Interviewer: The target is a four helix bundle protein from Cyanobacteriota.

Target sequence: MQDFIHSYQELQVYQLAFDSSVEIYQLSQGFPEAEKDLLTRQMLTASRSACASIAAAWGKRRYRRAFVATLSDAQAEAAEMQTWIQIAMACGYLGGEAGQTLFGRYRLIFSALDRLIGDASVWLKPLGEEL

Starting minibinder: MSDDKLRRRLGHLTPNQGLKRFFENLEDEKDKRKVLRILSESDDPATRKVAESLIKKYGLQPA

Structure prediction before any mutation:
């Protein structure tokens, strides 16, 4: 099958994960210095790893297991972010509205990755038969 | 291509880049017209605007 899109950047889930990671960076600037190497570091790492794993999965579309496994890694990072956001809210580092919005977005990222994994056959590249 | 196969692909794509590129890379005009119909029926206003833009640009009617 011919690739109908040019890049992983054309996937909705990537755009959502990318935009969310930028927001996490912006909001984390207000977190206490004591969290710099703890919660802040964990949230920056997980949010960025979710983006990177979606991009890496796109490069693995010749191999179903690798594609699905790498998307599953991104899904795990999205689940971690839901936990980190709840902790940040409980500690008072995130306002309720911003925290609930970001929590909801990582729930959406999680479910979008689940659908992408379920549709994996649509995105796989045929071995030895491509354009 | 069946409507179901088209919807499964289209549902993962960004409105203003992914949908346009998918449409433009289709080879079969019947599939292009099916895509225009599917996008025009979307609940998402951005997706419907992509359909309107592609209809105008290419002079194709949804089917």

Designer: All structures and outcomes here are computed predictions, with no binding measurements behind them.

Interviewer: Is the first trial, R8N with N25F, favourable or unfavourable for binding?

Designer: Unfavourable, by prediction. In the starting binder, Arg8 on helix 1 forms a salt bridge with target Asp119, while Asn25 on helix 2 touches target Phe4 and hydrogen-bonds to its backbone. The variant cannot be placed reliably, so its contacts are unknown.

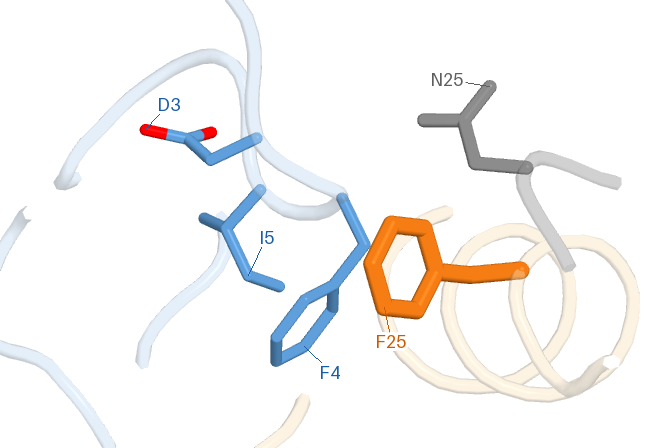
N25F near target Asp3, Phe4 and Ile5, with the old side chain gray, the new orange and target residues blue. In every panel, a dashed line is a polar contact in that particular model; a bond that most other predictions lack is treated as absent in the text.

Interviewer: True or false: L13N with T14R weakens binding.

Designer: True, it is predicted to bind less well, and its position becomes uncertain. In the binder's original loop, Leu13 rests against target Ile5 and Trp123, and Thr14 pairs backbones with target Glu10. Polar asparagine may suit that hydrophobic patch poorly, though either edit could be responsible.

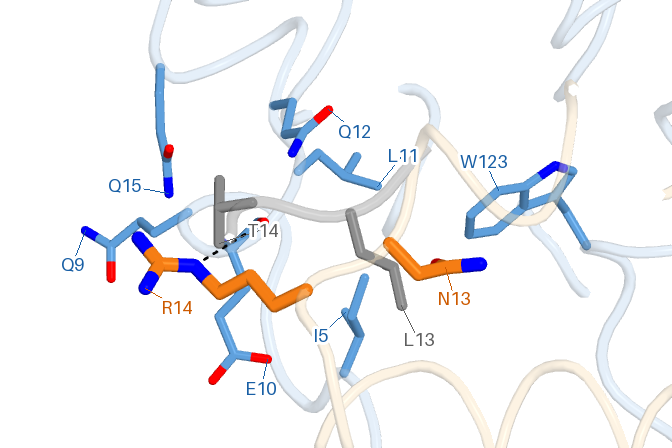
L13N and T14R near target Ile5, Glu10, Gln12 and Trp123.

Interviewer: With L13F and N25L, does the binder hold on any differently?

Designer: Yes, it loses hold in the model, with no dependable placement. Phenylalanine may be too bulky beside target Ile5 and Trp123, and leucine's side chain cannot hydrogen-bond to the backbone of target Phe4.

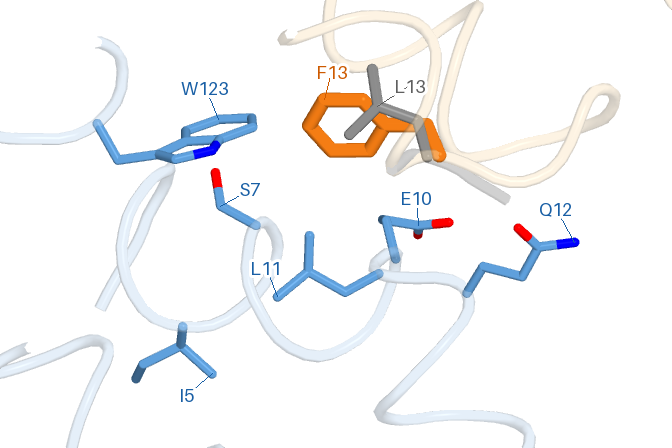
L13F near target Ile5, Leu11 and Trp123.

Interviewer: Does L13Q with L26F gain or lose affinity?

Designer: It loses predicted affinity. Both binder leucines originally make hydrophobic contacts, with loop residue Leu26 meeting target Phe4. Added polarity or bulk could disturb these, but no clear arrangement emerges.

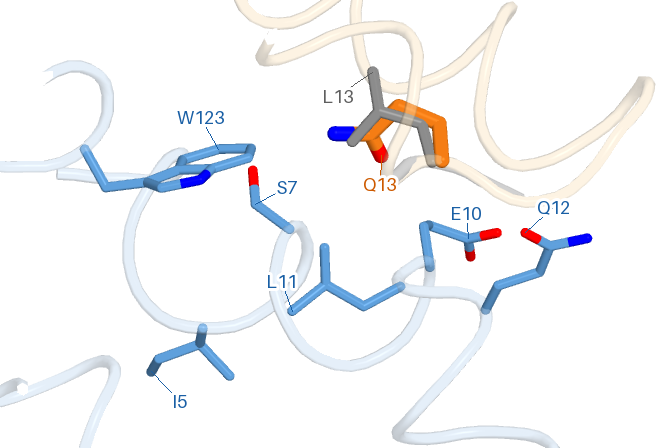
L13Q near target Ile5, Glu10 and Trp123.

Interviewer: After Q17S, how well does it bind?

Designer: Probably better than before, the model says. Gln17 in the binder's loop only grazes target Glu10, whereas serine hydrogen-bonds to it, perhaps because the shorter side chain positions its hydroxyl well. Binder Arg8 also gains contacts with target Ser121 and Val122. Q17S is carried forward in the best design so far.

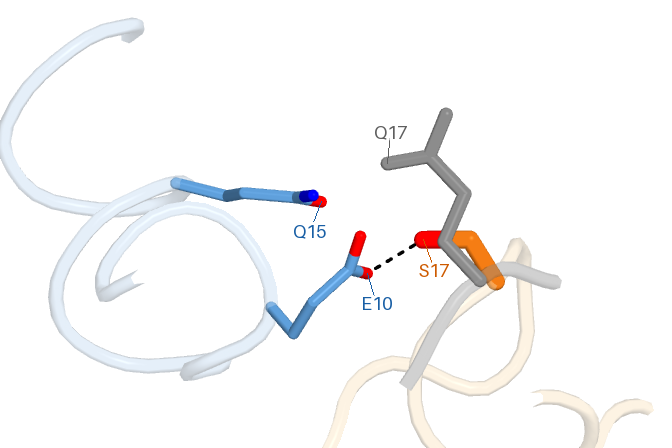
Q17S near target Glu10 and Gln15.

Interviewer: Your verdict on M1Y with R21L: tighter, looser or the same?

Designer: Looser, as computed. Binder Met1 touches target Phe4, and Arg21 on helix 2 lies against target Ile5 and forms a salt bridge with Glu10. Leucine cannot keep that charge pairing, but the variant's placement is too uncertain to assign blame.

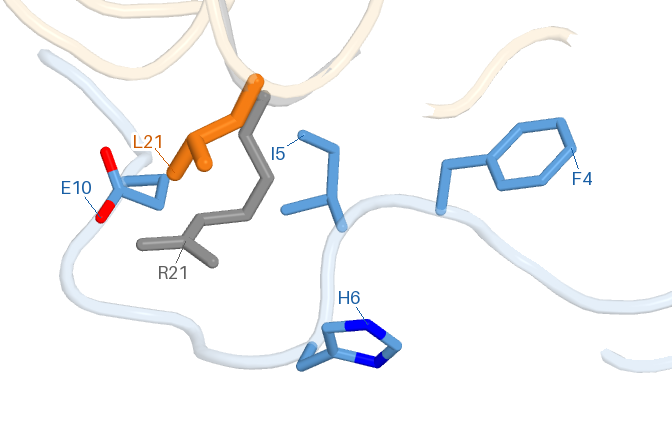
R21L near target Ile5, His6 and Glu10.

Interviewer: Is R9M with H12R favourable or unfavourable?

Designer: Neither; the prediction looks neutral, so it is not kept. On binder helix 1, Met9 gives up arginine's hydrogen bond to the target's Val122 backbone but adds contacts with its Phe4 and Trp123. Binder Arg12 loses histidine's hydrogen bond to target Asp119 and approaches the target's positive Arg115. A gain and a cost may cancel.

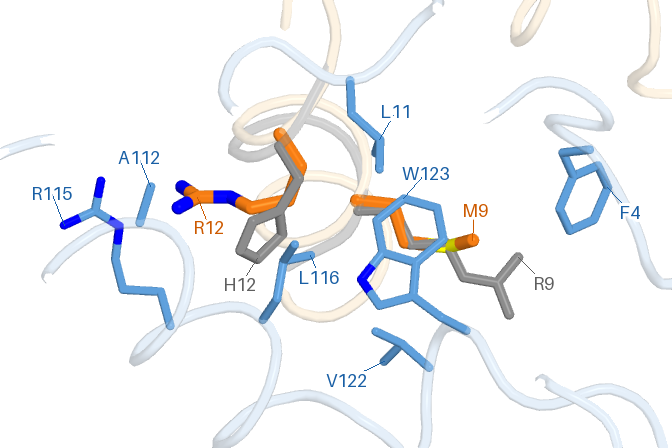
R9M and H12R near target Phe4, Arg115, Val122 and Trp123.

Interviewer: True or false: L13E with N25Q binds less well than the best design so far.

Designer: True, far less well in the prediction, with no trustworthy docking. Charge may be costly where binder Leu13 meets target Ile5 and Trp123, and glutamine may be too long to reproduce binder Asn25's hydrogen bond.

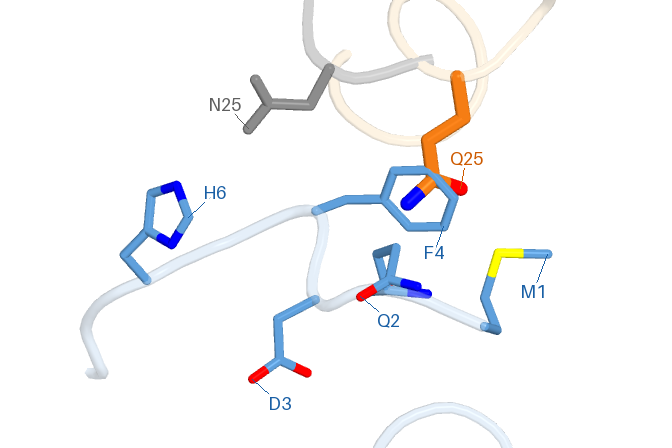
N25Q, overlaid on the earlier design's pose, near target Asp3, Phe4 and His6.

Interviewer: Does swapping in R8D and L26Q change the binder's hold?

Designer: Yes, its predicted hold drops sharply. The edits reverse the binder's charge facing target Asp119 and make a contact with target Phe4 polar. Without a reliable complex, their effects cannot be separated.

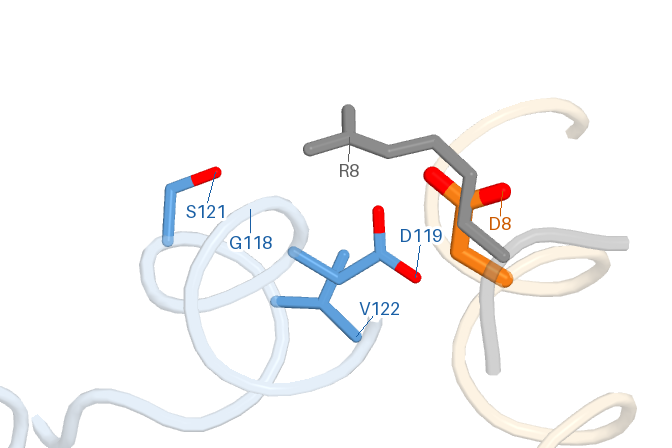
R8D near target Asp119, Ser121 and Val122.

Interviewer: Does R8W with N25F gain or lose affinity?

Designer: It loses a great deal of computed affinity, and its placement is unclear. Large aromatic groups replace the binder's polar partners for target Asp119, Ser121 and the Phe4 backbone, so crowding or lost hydrogen bonds could contribute.

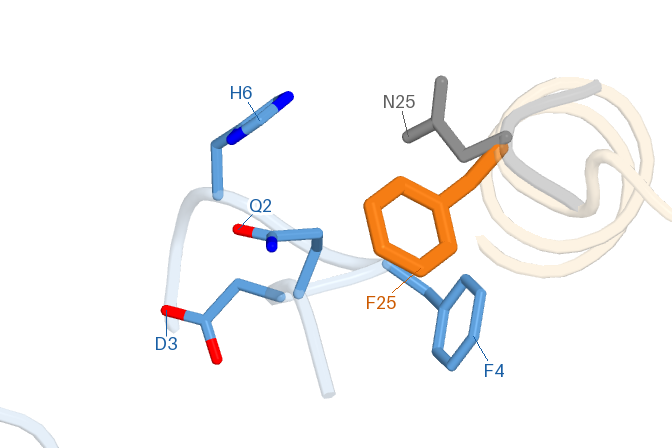
N25F, overlaid on the earlier design's pose, near target Gln2, Phe4 and His6.

Interviewer: After R9M with R21I, how well does it bind?

Designer: Probably far better than before, by prediction. Binder Met9 again reaches target Phe4, Val122 and Trp123. Binder Ile21 gives up the salt bridge but sits against target Ile5, His6 and Glu10. Better hydrophobic coverage is a plausible reason, although neither edit is tested alone. Both are carried forward.

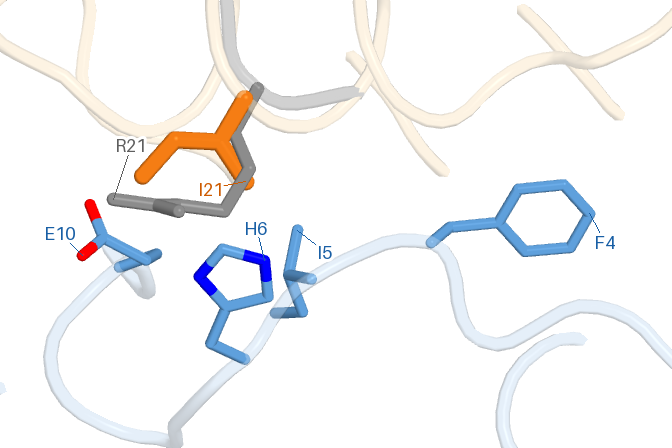
R21I near target Ile5, His6 and Glu10.

Interviewer: And R8E: tighter, looser or the same?

Designer: About the same, as modelled, so Arg8 stays. Binder Glu8 replaces the salt bridge to target Asp119 with a meeting of like charges. That bridge therefore seems dispensable here, which casts suspicion on the edits at binder positions 25 and 26 in the earlier Arg8 trials.

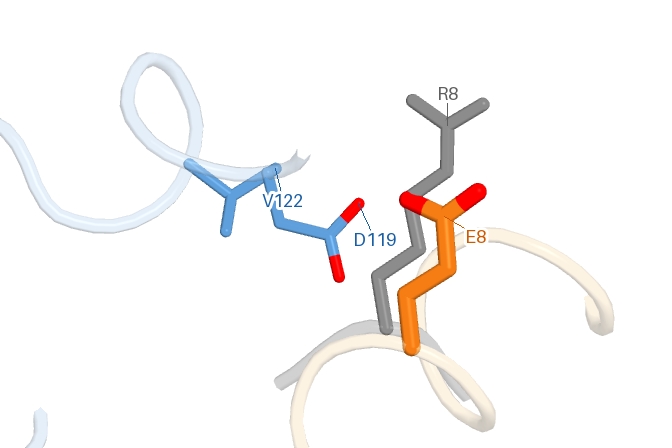
R8E near target Asp119 and Val122.

Interviewer: Is N16D with F22L favourable or unfavourable?

Designer: Favourable in the model, and both are kept. Binder loop position 16 loses its hydrogen bond to target Gln15, Leu22 on helix 2 retains contact with target Phe4, and binder Leu13 now touches target Glu10. Leucine may fit more comfortably, but the contacts don't clearly explain the gain.

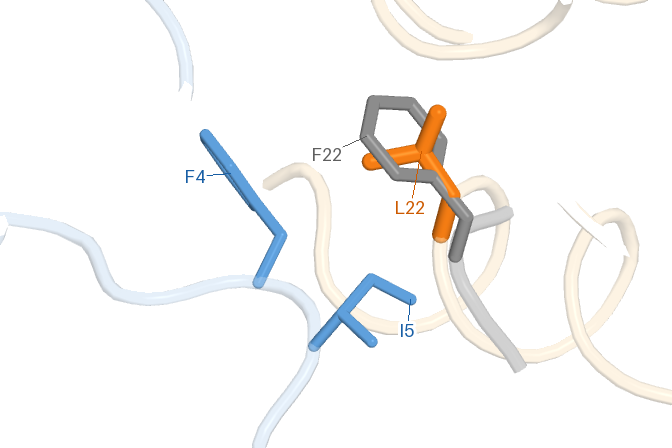
F22L near target Phe4 and Ile5.

Interviewer: True or false: Q61E weakens binding.

Designer: False; it is expected to bind about as well. Neither side chain at this binder loop position makes a lasting target contact, and Gln61 stays.

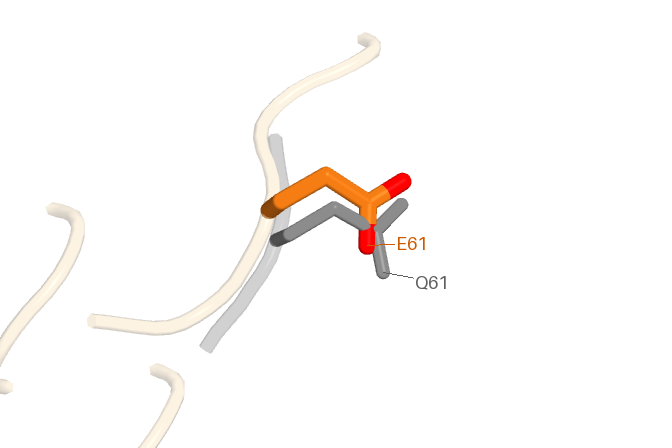
Q61E, with no target residue close enough to draw.

Interviewer: With T14S and E27Y, does it hold on differently?

Designer: Yes, the modelled hold is much weaker. Binder Ser14 keeps the backbone pairing with target Glu10 and adds hydrogen bonds, but loses threonine's packing there. Binder loop position 27 loses its hydrogen bond to target Gln2, and binder Met9 leaves target Phe4. Threonine's methyl group, the glutamate or both may matter.

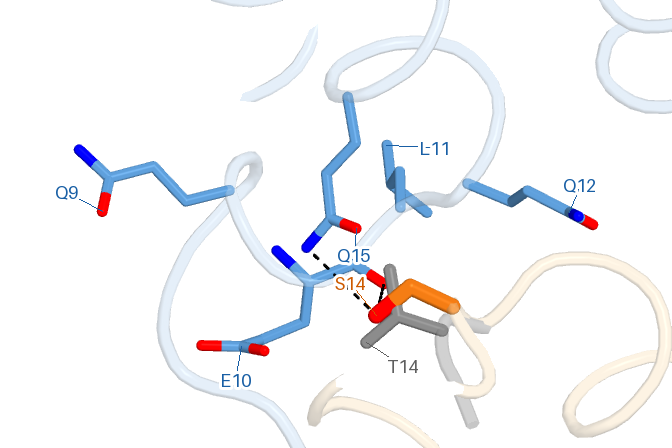
T14S near target Glu10, Gln12 and Gln15.

Interviewer: Does D43E gain or lose affinity?

Designer: Neither; predicted affinity is roughly conserved. This binder loop position has no persistent target contact with either acidic side chain, and the edit is not kept.

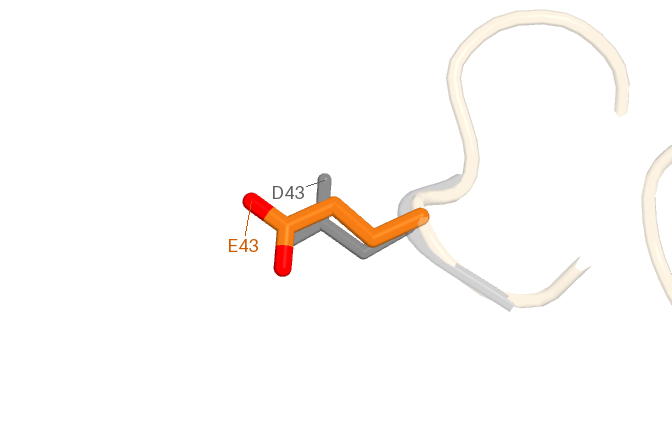
D43E, with no target residue near enough to show.

Interviewer: After H12Y, how well does it bind?

Designer: Probably less well, according to the model. Binder Tyr12 keeps histidine's hydrogen bonds with target Gln12 and Asp119, and adds contacts with the target's Trp123 and Arg115 backbone. Binder Pro15, however, loses touch with target Gln12. The larger ring may displace the neighbouring loop.

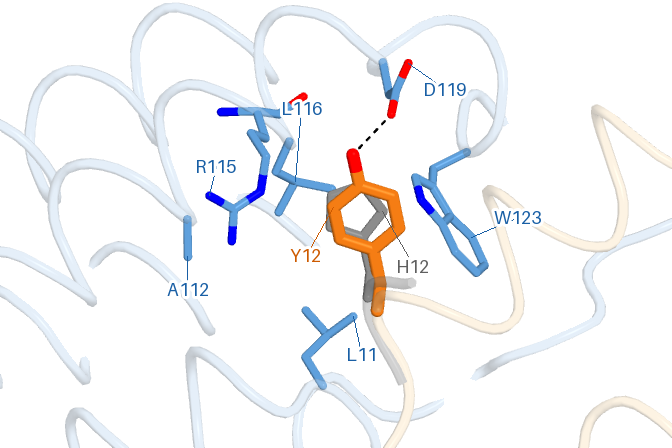
H12Y near target Arg115, Leu116, Asp119 and Trp123.

Interviewer: Your verdict on T14H with L26F?

Designer: Much looser, as predicted. Binder His14 gains a hydrogen bond to target Gln15 but loses packing against Glu10, while binder Phe26 still meets target Phe4. As in the T14S trial, binder Met9 leaves target Phe4 and binder Leu13 loses its backbone hydrogen bond to target Gln12. This suggests threonine helps seat the loop, though neither trial isolates it.

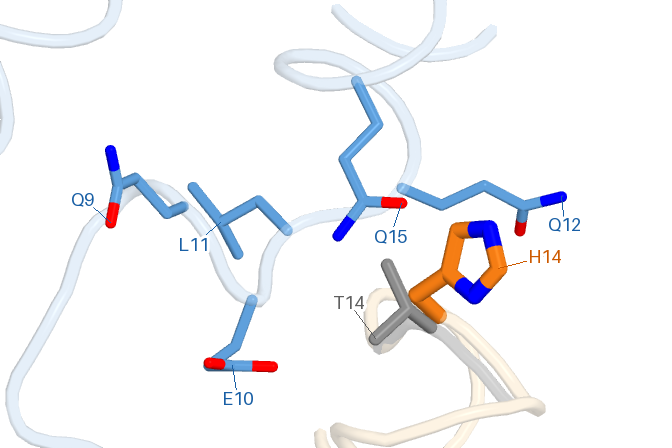
T14H near target Glu10, Gln12 and Gln15.

Interviewer: Which design is best overall?

Designer: The one carrying R9M, N16D, Q17S, R21I and F22L, which has a confidently modelled interface and is predicted to bind far better than the start: MSDDKLRRMLGHLTPDSGLKILFENLEDEKDKRKVLRILSESDDPATRKVAESLIKKYGLQPA

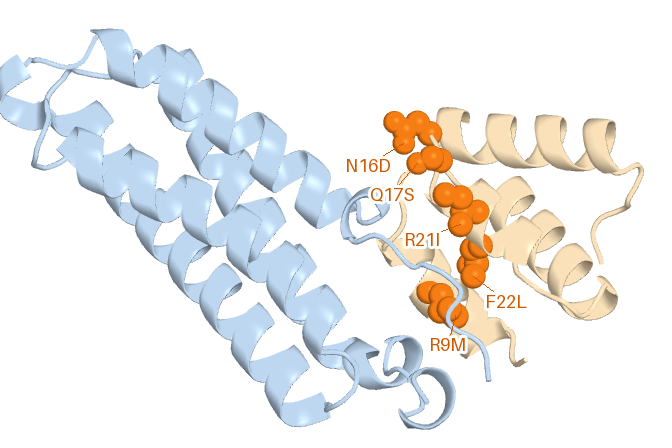
The final complex, with the target pale blue, the binder pale orange and changed side chains as orange spheres.

Interviewer: What does this target want from a binder?

Designer: The predictions favour nonaromatic hydrophobic side chains over the target's Phe4, Ile5, Val122 and Trp123, supplied by binder Met9, Leu13, Ile21, Leu22 and Leu26. They also favour compact polar partners: binder His12 for target Gln12 and Asp119, binder Thr14 and Ser17 for target Glu10, and binder Asn25 for the target's Phe4 backbone. Binder positions 8, 43 and 61 tolerate glutamate.

They disfavour tyrosine at binder position 12, despite its extra contacts. Replacing binder Leu13, Thr14, Asn25 or Leu26 also looks risky, although that evidence comes entirely from paired edits.